A minibinder against tRNA (pseudouridine(54)-N(1))-methyltransferase

The target, tRNA (pseudouridine(54)-N(1))-methyltransferase: MRRFAIVASQAPASGTFSLNDLPGSGRMDLICRNIGSALLLSHGIRNDAEAIIHLLGGPGKPRRVRFRGIDMTGLRPDERSIAGRIRTVLEEPLPPVGIWKEISQGISHSGGDLDQTLAEWASDGVIAFHLDRNGPSLDSIHDIPPDVGFLVGDHRPLEAPDLEVAIHSLSLGENWLLGSACISIVHHWLDSQEGNPSPSP

The starting binder, 75 residues long: MSLQERLEAIERELAARYGAGSILTVHFQTLVEQRKSARVIIRQLRRQAKRGTRRQRAAWRAALRKVRRAHRAAQ

The predicted pose of the binder on its target:
């Protein structure tokens, strides 16, 4: 499983945002591009990928929305359609932290923030990475296990002593890249590493 | 020999056997650098030993055995 934790510090945590102004809705346009890059192929949806978006801009408590490729039957590539799927989820009552409720096939939500996602990843045995230009190059690491996670977007430093998950630094080069570009590079790297399940024809 | 010294010795053994760029070696180095407890390290290694190819699982199990031995020896 390729897991993407997308952190959106300004994005709405309620269904009150306009589909007609995604950039003005805490950059919901960028979030939708990240979801598309995480999940879409030219002929389907990646069965080996999931994206958890962390909507931290309020109103109300943080919300996590999970798109899981293996459980989905369809996802339109346009930002407005993806944002519509998110808004539909945000109209539902917020589940307790750590409780995932499916709203539509392959799309679920839960309470909590990135700390809760990292705790869940630790419990699931996920090896986690964050993108840091000062980290080792992705080309220097091999034998990647089947269950890996990547932090994308605006996240705080991860120095909590009791955090079980080890977060590895990973460099994609010297340039500051859009999150969607980072996700595409990660997919390409993992596709090159063997054992990358792709959608069956 | 302290637990930390034993863990650093294991780190060198893993790098020699599997390479410095193997995710097993990188992951173990990160856990030691971040000062994770032996309990956390053992739990993380055990989870990895159940996943991946037969070759990958065997490597994680070998590392797990080394850490368990080092933990017992340092008590």
């Amino acid at each position: 499983m390729r897991r993407f934790a997308i952190v959106a510090s300004q994005a709405p945590a309620s269904g009150t945002f306009s589909l007609n102004d995604l950039p003005g809705s805490g950059r919901m346009d960028l979030i939708c591009r990240n979801i598309g890059s995480a999940l879409l192929l030219s002929h389907g949806i990646r069965n080996d990928a999931e994206a958890i978006i962390h909507l931290l801009g309020g109103p109300g408590k943080p919300r996590r929305v999970r798109f899981r490729g293996i459980d989905m039957t369809g996802l339109r590539p346009d930002e407005r359609s993806i944002a519509g799927r998110i808004r539909t989820v945000l109209e539902e009552p917020l589940p307790p932290v750590g409780i995932w409720k499916e709203i539509s096939q392959g799309i679920s939500h839960s309470g909590g923030d990135l700390d809760q996602t990292l705790a869940e990843w630790a419990s699931d045995g996920v090896i986690a990475f964050h993108l840091d230009r000062n980290g080792p190059s992705l080309d220097s690491i091999h034998d990647i296990p089947p269950d890996v996670g990547f932090l994308v977007g605006d996240h705080r430093p991860l120095e909590a002593p009791d955090l079980e998950v080890a977060i590895h630094s990973l460099s994609l080069g010297e340039n500051w890249l859009l999150g969607s570009a980072c996700i595409s590079i990660v997919h390409h790297w993992l596709d090159s590493q063997e054992g990358n399940p792709s959608p069956s024809p | 020999m302290s637990l930390q010294e034993r863990l650093e010795a294991i780190e060198r053994e893993l790098a020699a056997r599997y390479g410095a760029g193997s995710i097993l070696t990188v992951h173990f180095q990160t856990l030691v650098e971040q000062r994770k407890s032996a309990r956390v390290i053992i739990r993380q290694l055990r989870r990895q030993a159940k996943r991946g190819t037969r070759r990958q699982r065997a490597a994680w199990r070998a590392a797990l055995r080394k850490v368990r031995r080092a933990h017992r020896a340092a008590q």

The site combined nonpolar and acidic surfaces. Target Ile127, Phe129, Ile141 and Pro145 formed a hydrophobic patch, with His168 nearby. Around it lay the target's Asp143, Asp147 and Glu164 and an accessible stretch of backbone from Ala122 to Gly125. The binder met this surface with helices 2, 3 and 4 and the adjoining loops.

All structures were modelled and all binding outcomes were computed from them, without measurement. Each round tested a substitution against the reference, meaning the best design up to that point.

Round 1. R43N left predicted binding unchanged. Arg43, in the binder's helix 3, had formed a salt bridge with target Glu164, whereas the shorter, neutral asparagine made no lasting contact. The ion pair probably contributed little, as is common at a protein surface, where water competes for both charges. The starting design remained the reference.

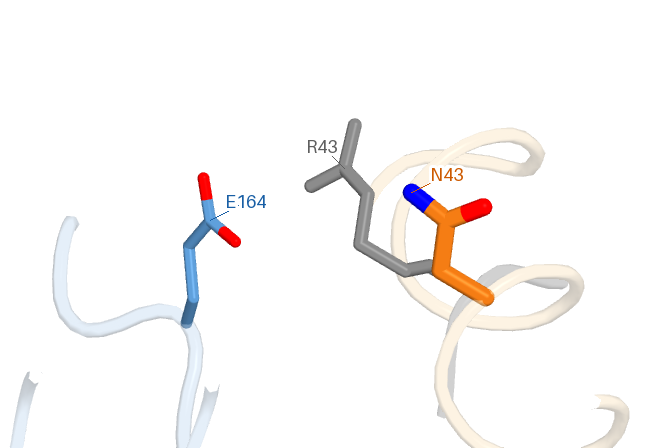
R43N is shown beside target Glu164, with the old side chain in gray, the new one in orange and the target in blue. These views use one predicted model apiece and draw its polar contacts as dashes; the text counts only contacts that most of the models share.

Round 2. Q34D was predicted to be harmless, but brought no gain and was not kept. Gln34, in binder helix 2, had only grazed target Val165, Ala166 and Ile167, and the aspartate had no consistent partner. There was apparently little interaction here to lose.

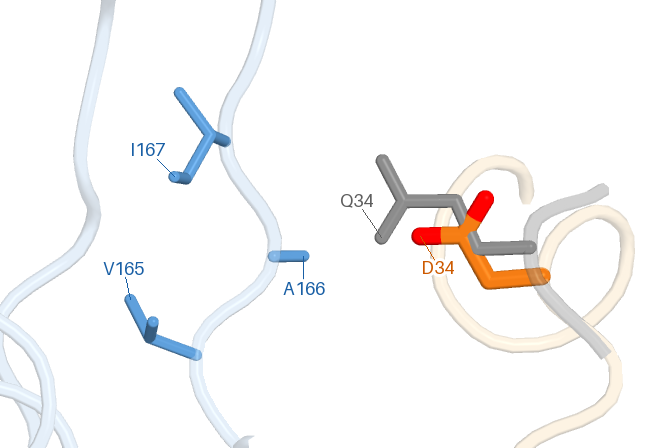
Q34D is shown with target Val165, Ala166 and Ile167.

Round 3. With Q56Y, the design was expected to bind about as well as before. Gln56, in binder helix 4, had hydrogen-bonded to the backbone of target Asp143. Tyrosine instead lay against target Pro145 and Pro146, while binder Ile23 lost contact with target Ile144. Aromatic rings pair well with proline, but the new packing may only have offset the losses. Glutamine was retained.

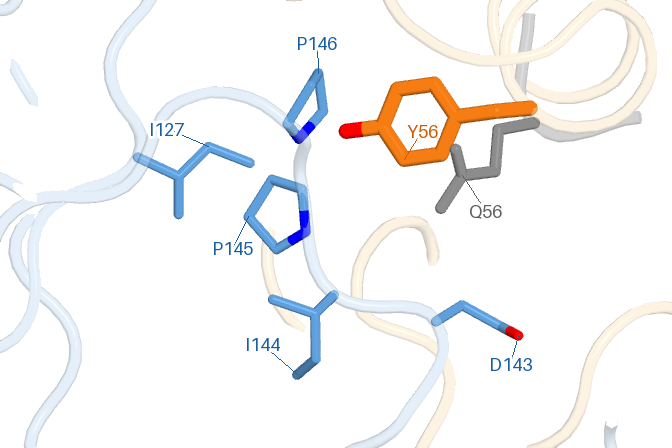
Q56Y is shown with target Ile127 and Asp143 through Pro146.

Round 4. E11Y made no appreciable difference to predicted binding and was set aside. Neither glutamate nor tyrosine at this position in binder helix 1 engaged the target, which probably explains the result. Elsewhere, binder Gln44 gained a hydrogen bond to the backbone of target Glu164, and binder Thr30 lost contact with target Ala166.

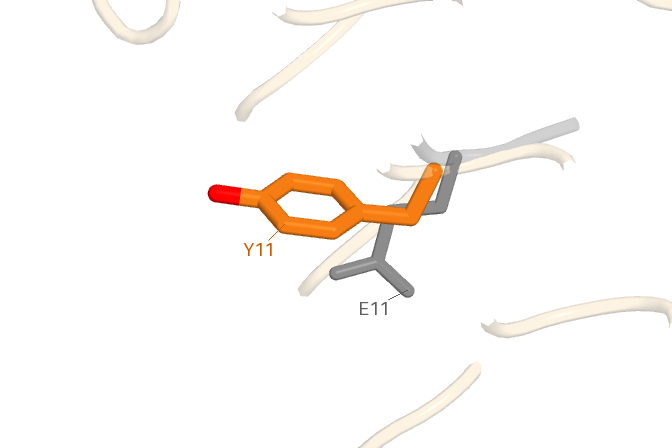
E11Y is shown with no target residue near enough to draw.

Round 5. Predicted binding was unchanged by K36R, and the reference stood. From a binder loop, lysine and arginine each donated a hydrogen bond to the backbone of target Leu163, so they seemed interchangeable. The shifts at binder Gln44 and Thr30 seen in round 4 recurred. Binder Val40 also lost its packing against target Glu164, and binder Gln56 its bond to the backbone of target Asp143, at no evident net cost.

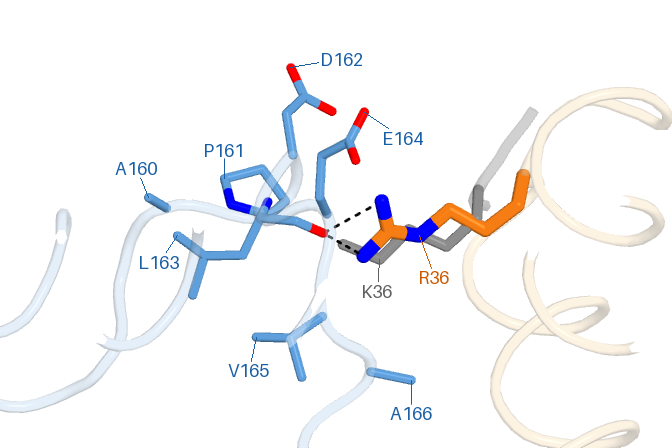
K36R is shown with the target segment from Ala160 to Ala166.

Round 6. R47A was predicted to be harmless. Arg47, in binder helix 3, had hydrogen-bonded to the backbone of target Ala122 and Ser123 and rested against Ser123 and Gly125. Alanine merely brushed Gly125. The arginine's contacts may have only just repaid the cost of ordering and partly desolvating a long, charged side chain. Alanine offered no advantage and was not adopted.

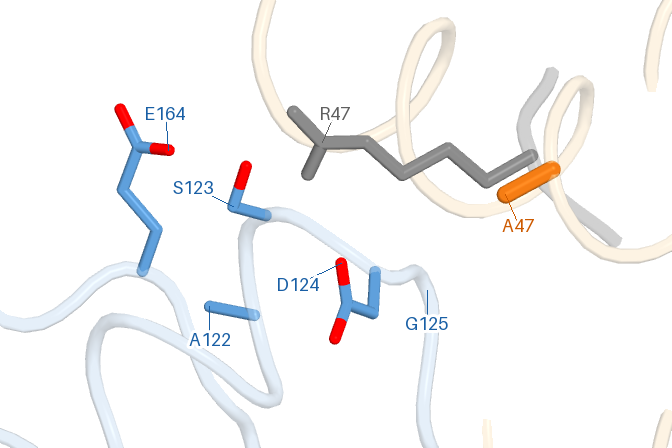
R47A is shown with target Ala122 through Gly125 and Glu164.

Round 7. The I23H variant was expected to be a far weaker binder and was rejected. Ile23, in binder helix 2, had nestled among target Ile127, Phe129, Ile141, Asp143, Ile144 and Pro145, with a backbone-to-backbone hydrogen bond to His142. The variant could not be placed reliably on the target, so its contacts were unknown. A likely explanation is that the flat, polar imidazole was poorly suited to burial among mostly nonpolar side chains.

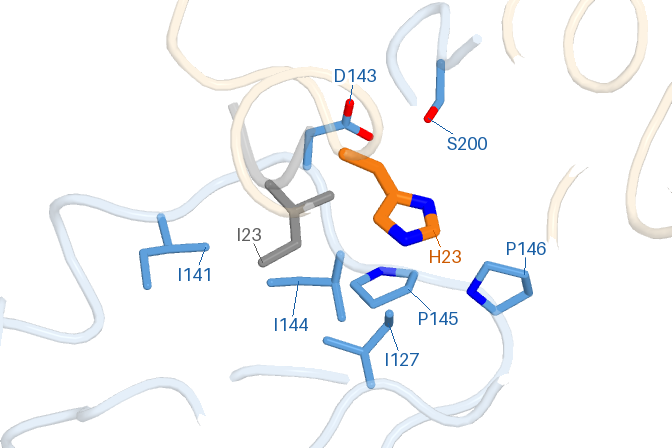
I23H is shown with target residues including Ile127, Ile141, Ile144 and Pro145.

Round 8. H27R reduced predicted binding. His27, a turn further along binder helix 2, had packed against target Ile127 and His168 and hydrogen-bonded to the latter. The modelled arrangement with arginine was too uncertain to interpret. A long, charged side chain may have been unable to reproduce the compact ring's fit beside the hydrophobic patch. Histidine stayed.

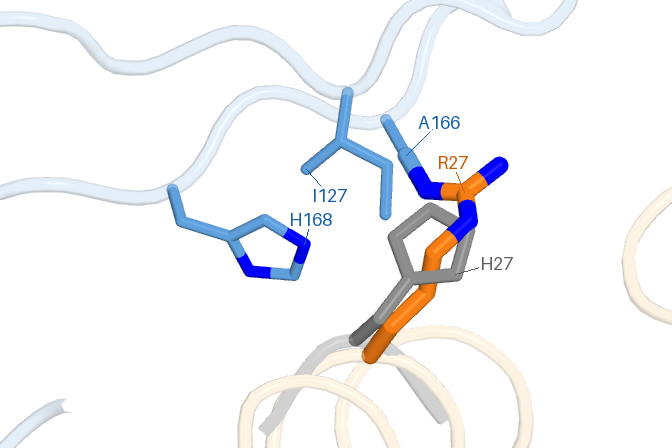
H27R is shown with target Ile127, Ala166 and His168.

Round 9. V40N was predicted to be neither helpful nor harmful and was not kept. Val40, in binder helix 3, had leaned on target Glu164, which asparagine scarcely reached. Binder Gln44 again gained a hydrogen bond to the Glu164 backbone, and binder Thr30 parted from target Ala166. Packing a valine against an acidic loop residue was probably worth little.

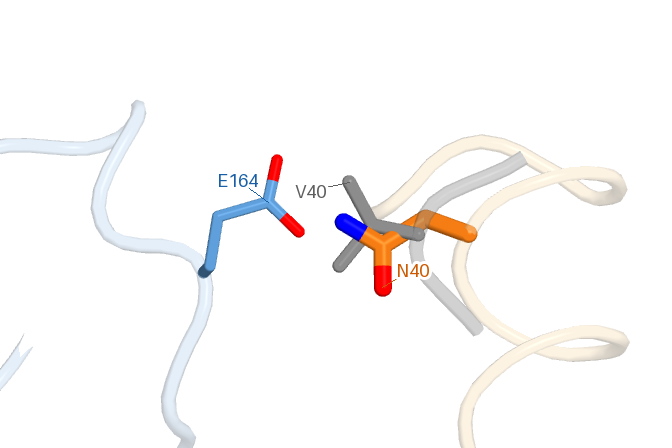
V40N is shown beside target Glu164.

Round 10. The R51K variant was predicted to bind more tightly and became the reference. Arg51, in the binder loop after helix 3, had packed against target Asp147, formed a salt bridge with it and hydrogen-bonded to the backbone of target Asp124. Lysine preserved all of this, adding a hydrogen bond to the backbone of target Gly125 and packing against Pro146. Since the charge was the same, the gain probably came from shape, with the small ammonium group fitting this stretch of backbone better than the broad guanidinium.

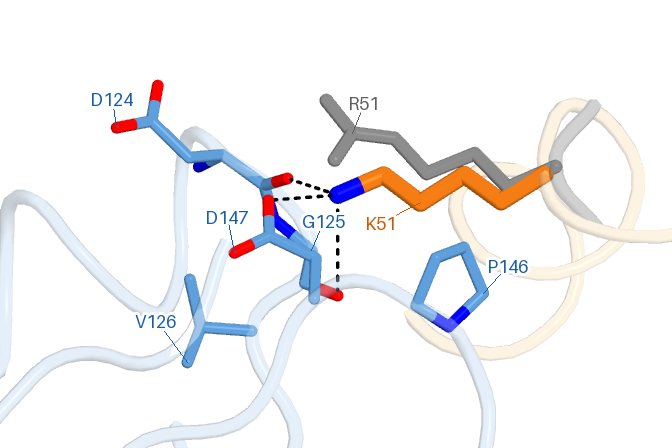
R51K is shown with target Asp124, Gly125, Val126, Pro146 and Asp147.

Round 11. I23M improved predicted binding and was carried forward alongside Lys51. Binder Met23 kept the backbone hydrogen bond with target His142 and the packing against Ile127, Phe129, Ile141, Ile144 and Pro145, but touched His168 in place of Asp143. Binder Trp60 also gained contact with target Pro145, while binder Gln56 lost its bond to the Asp143 backbone. Methionine is nonpolar like isoleucine but longer and more flexible, which may have let it fill the patch better without the polarity that histidine had introduced.

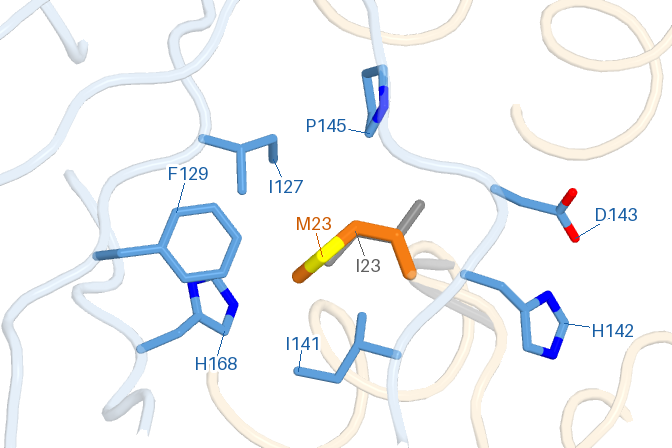
I23M is shown with target residues including Ile127, Phe129, Ile141, Pro145 and His168.

Round 12. K36I left predicted binding at the level of the new reference and was not adopted. Isoleucine could not replace the hydrogen bond from binder Lys36 to the backbone of target Leu163, and it only skimmed Glu164. A salt bridge that binder Arg47 made with target Glu164 in this reference also disappeared, as did the contact of binder Trp60 with target Pro145. Together with round 5, this suggested that position 36 was undemanding.

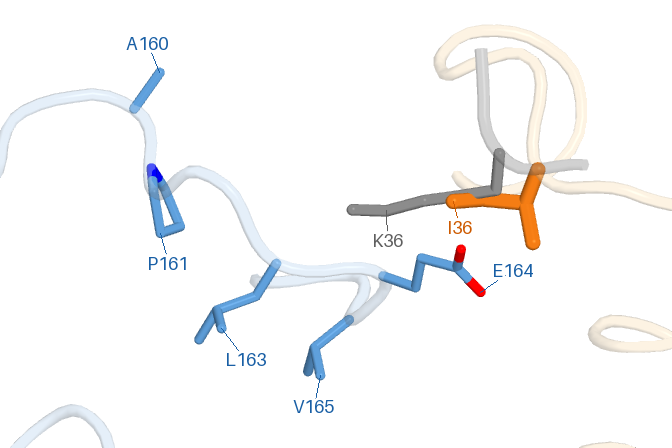
K36I is shown with target Ala160, Pro161, Leu163, Glu164 and Val165.

Round 13. Q56L was predicted to be harmless. In the reference, binder Gln56 now hydrogen-bonded to the backbone of target Ile144. Leucine exchanged that bond for packing against target Asp143, which also gained a salt bridge from binder Arg55. The trade appeared roughly even, and the reference stood.

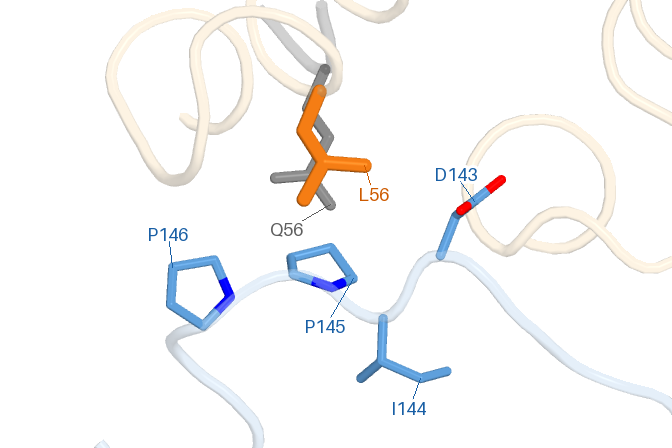
Q56L is shown with target Asp143 through Pro146.

Round 14. K51R, which restored the original residue, gave a design predicted to bind more weakly. Binder Arg51 kept the salt bridge with target Asp147, the bond to the Asp124 backbone and the contact with Pro146. It lost the hydrogen bond to target Gly125 and the packing against Asp147, and binder Trp60 came away from target Pro145. Lysine had thus been favored with either isoleucine or methionine at position 23, and it was retained.

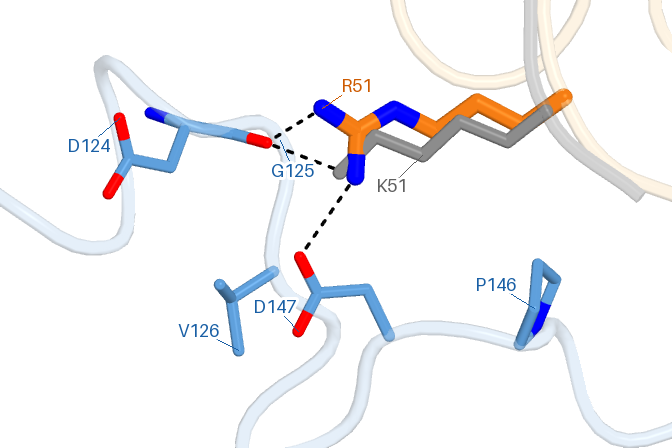
K51R is shown with target Asp124, Gly125, Val126, Pro146 and Asp147.

Round 15. Predicted binding was unchanged with Q56M. Like leucine, methionine rested against target Asp143 and gave up the hydrogen bond to the Ile144 backbone. Amide, aromatic and other nonpolar side chains had all fared alike at binder position 56, suggesting that no particular contact there was decisive. Glutamine stayed.

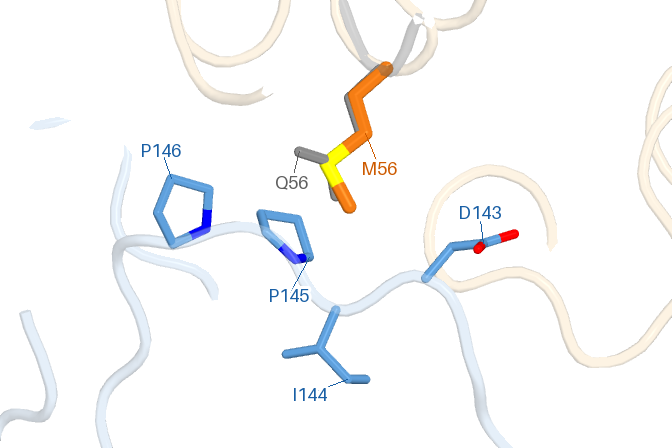
Q56M is shown with target Asp143 through Pro146.

Round 16. Q48V was predicted to be helpful and joined Met23 and Lys51 in the reference. Gln48, in binder helix 3, had hydrogen-bonded to the backbone of target Gly125 and touched Ile127. Valine gave up the bond and packed against target Gly125, Ile127 and Pro145. Binder Arg47 gained packing against target Ala122 but lost its contact with Gly125 and its bond to the Ser123 backbone. Binder Lys51 lost its own bond to target Gly125 and came near the like charge of target Arg3. A compact nonpolar side chain at the edge of the hydrophobic patch seemed to outweigh these polar losses.

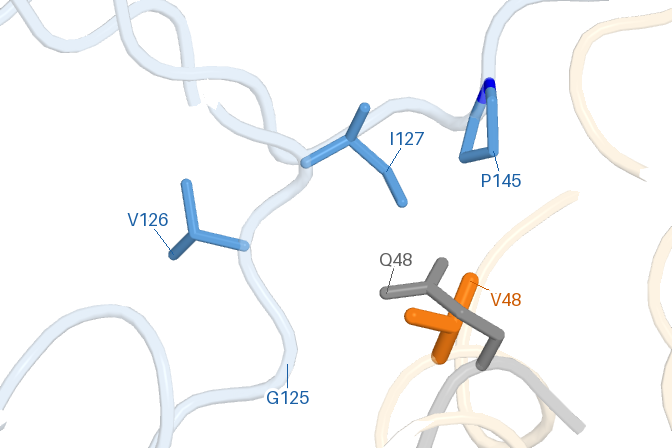
Q48V is shown with target Gly125, Val126, Ile127 and Pro145.

Round 17. H27M was predicted to be harmful and was discarded. Binder Met27 still packed against target Ile127 and His168, but lacked the hydrogen bond that histidine had made to His168. Packing alone therefore seemed insufficient. Because arginine, also a hydrogen-bond donor, had fared poorly in round 8, the advantage of histidine probably lay in presenting a polar group with suitable size and geometry.

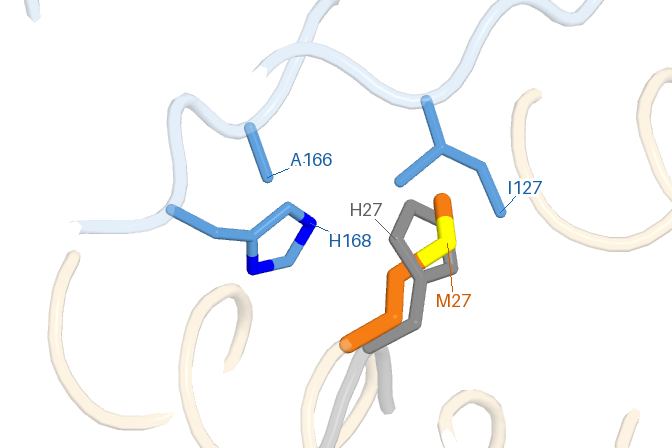
H27M is shown with target Ile127, Ala166 and His168.

The best design overall carried I23M/Q48V/R51K. Its interface was modelled with confidence, and it was expected to be a far stronger binder than the starting design.

Its sequence: MSLQERLEAIERELAARYGAGSMLTVHFQTLVEQRKSARVIIRQLRRVAKKGTRRQRAAWRAALRKVRRAHRAAQ

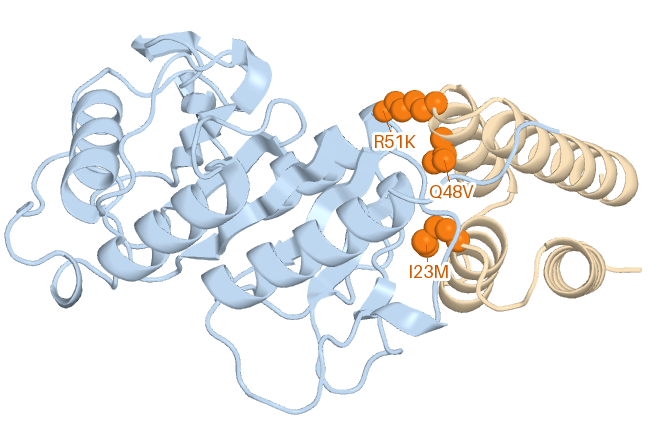
The final complex is shown with the target in pale blue, the binder in pale orange and the I23M/Q48V/R51K side chains as orange spheres.

Against this target, the predictions favored nonpolar coverage of the patch around Ile127, Phe129 and Pro145. Binder position 23 sat at its center, where methionine surpassed isoleucine, and valine suited its edge at position 48. Backbone hydrogen bonds from binder residues 21 to 23 to target His142 were present in both the starting and final designs. Among polar side chains, the predictions favored histidine at binder position 27, bonded to target His168, and lysine at position 51, paired with target Asp147.

The choices to avoid, by the same predictions, were histidine at binder position 23, arginine or methionine at 27, and a return to arginine at 51. Binder positions 11, 34, 36, 40, 43, 47 and 56 tolerated the individual substitutions tried, even when a salt bridge or hydrogen bond was lost. Predicted binding appeared to depend mainly on a close fit to the hydrophobic patch, supported by the histidine and lysine beside it.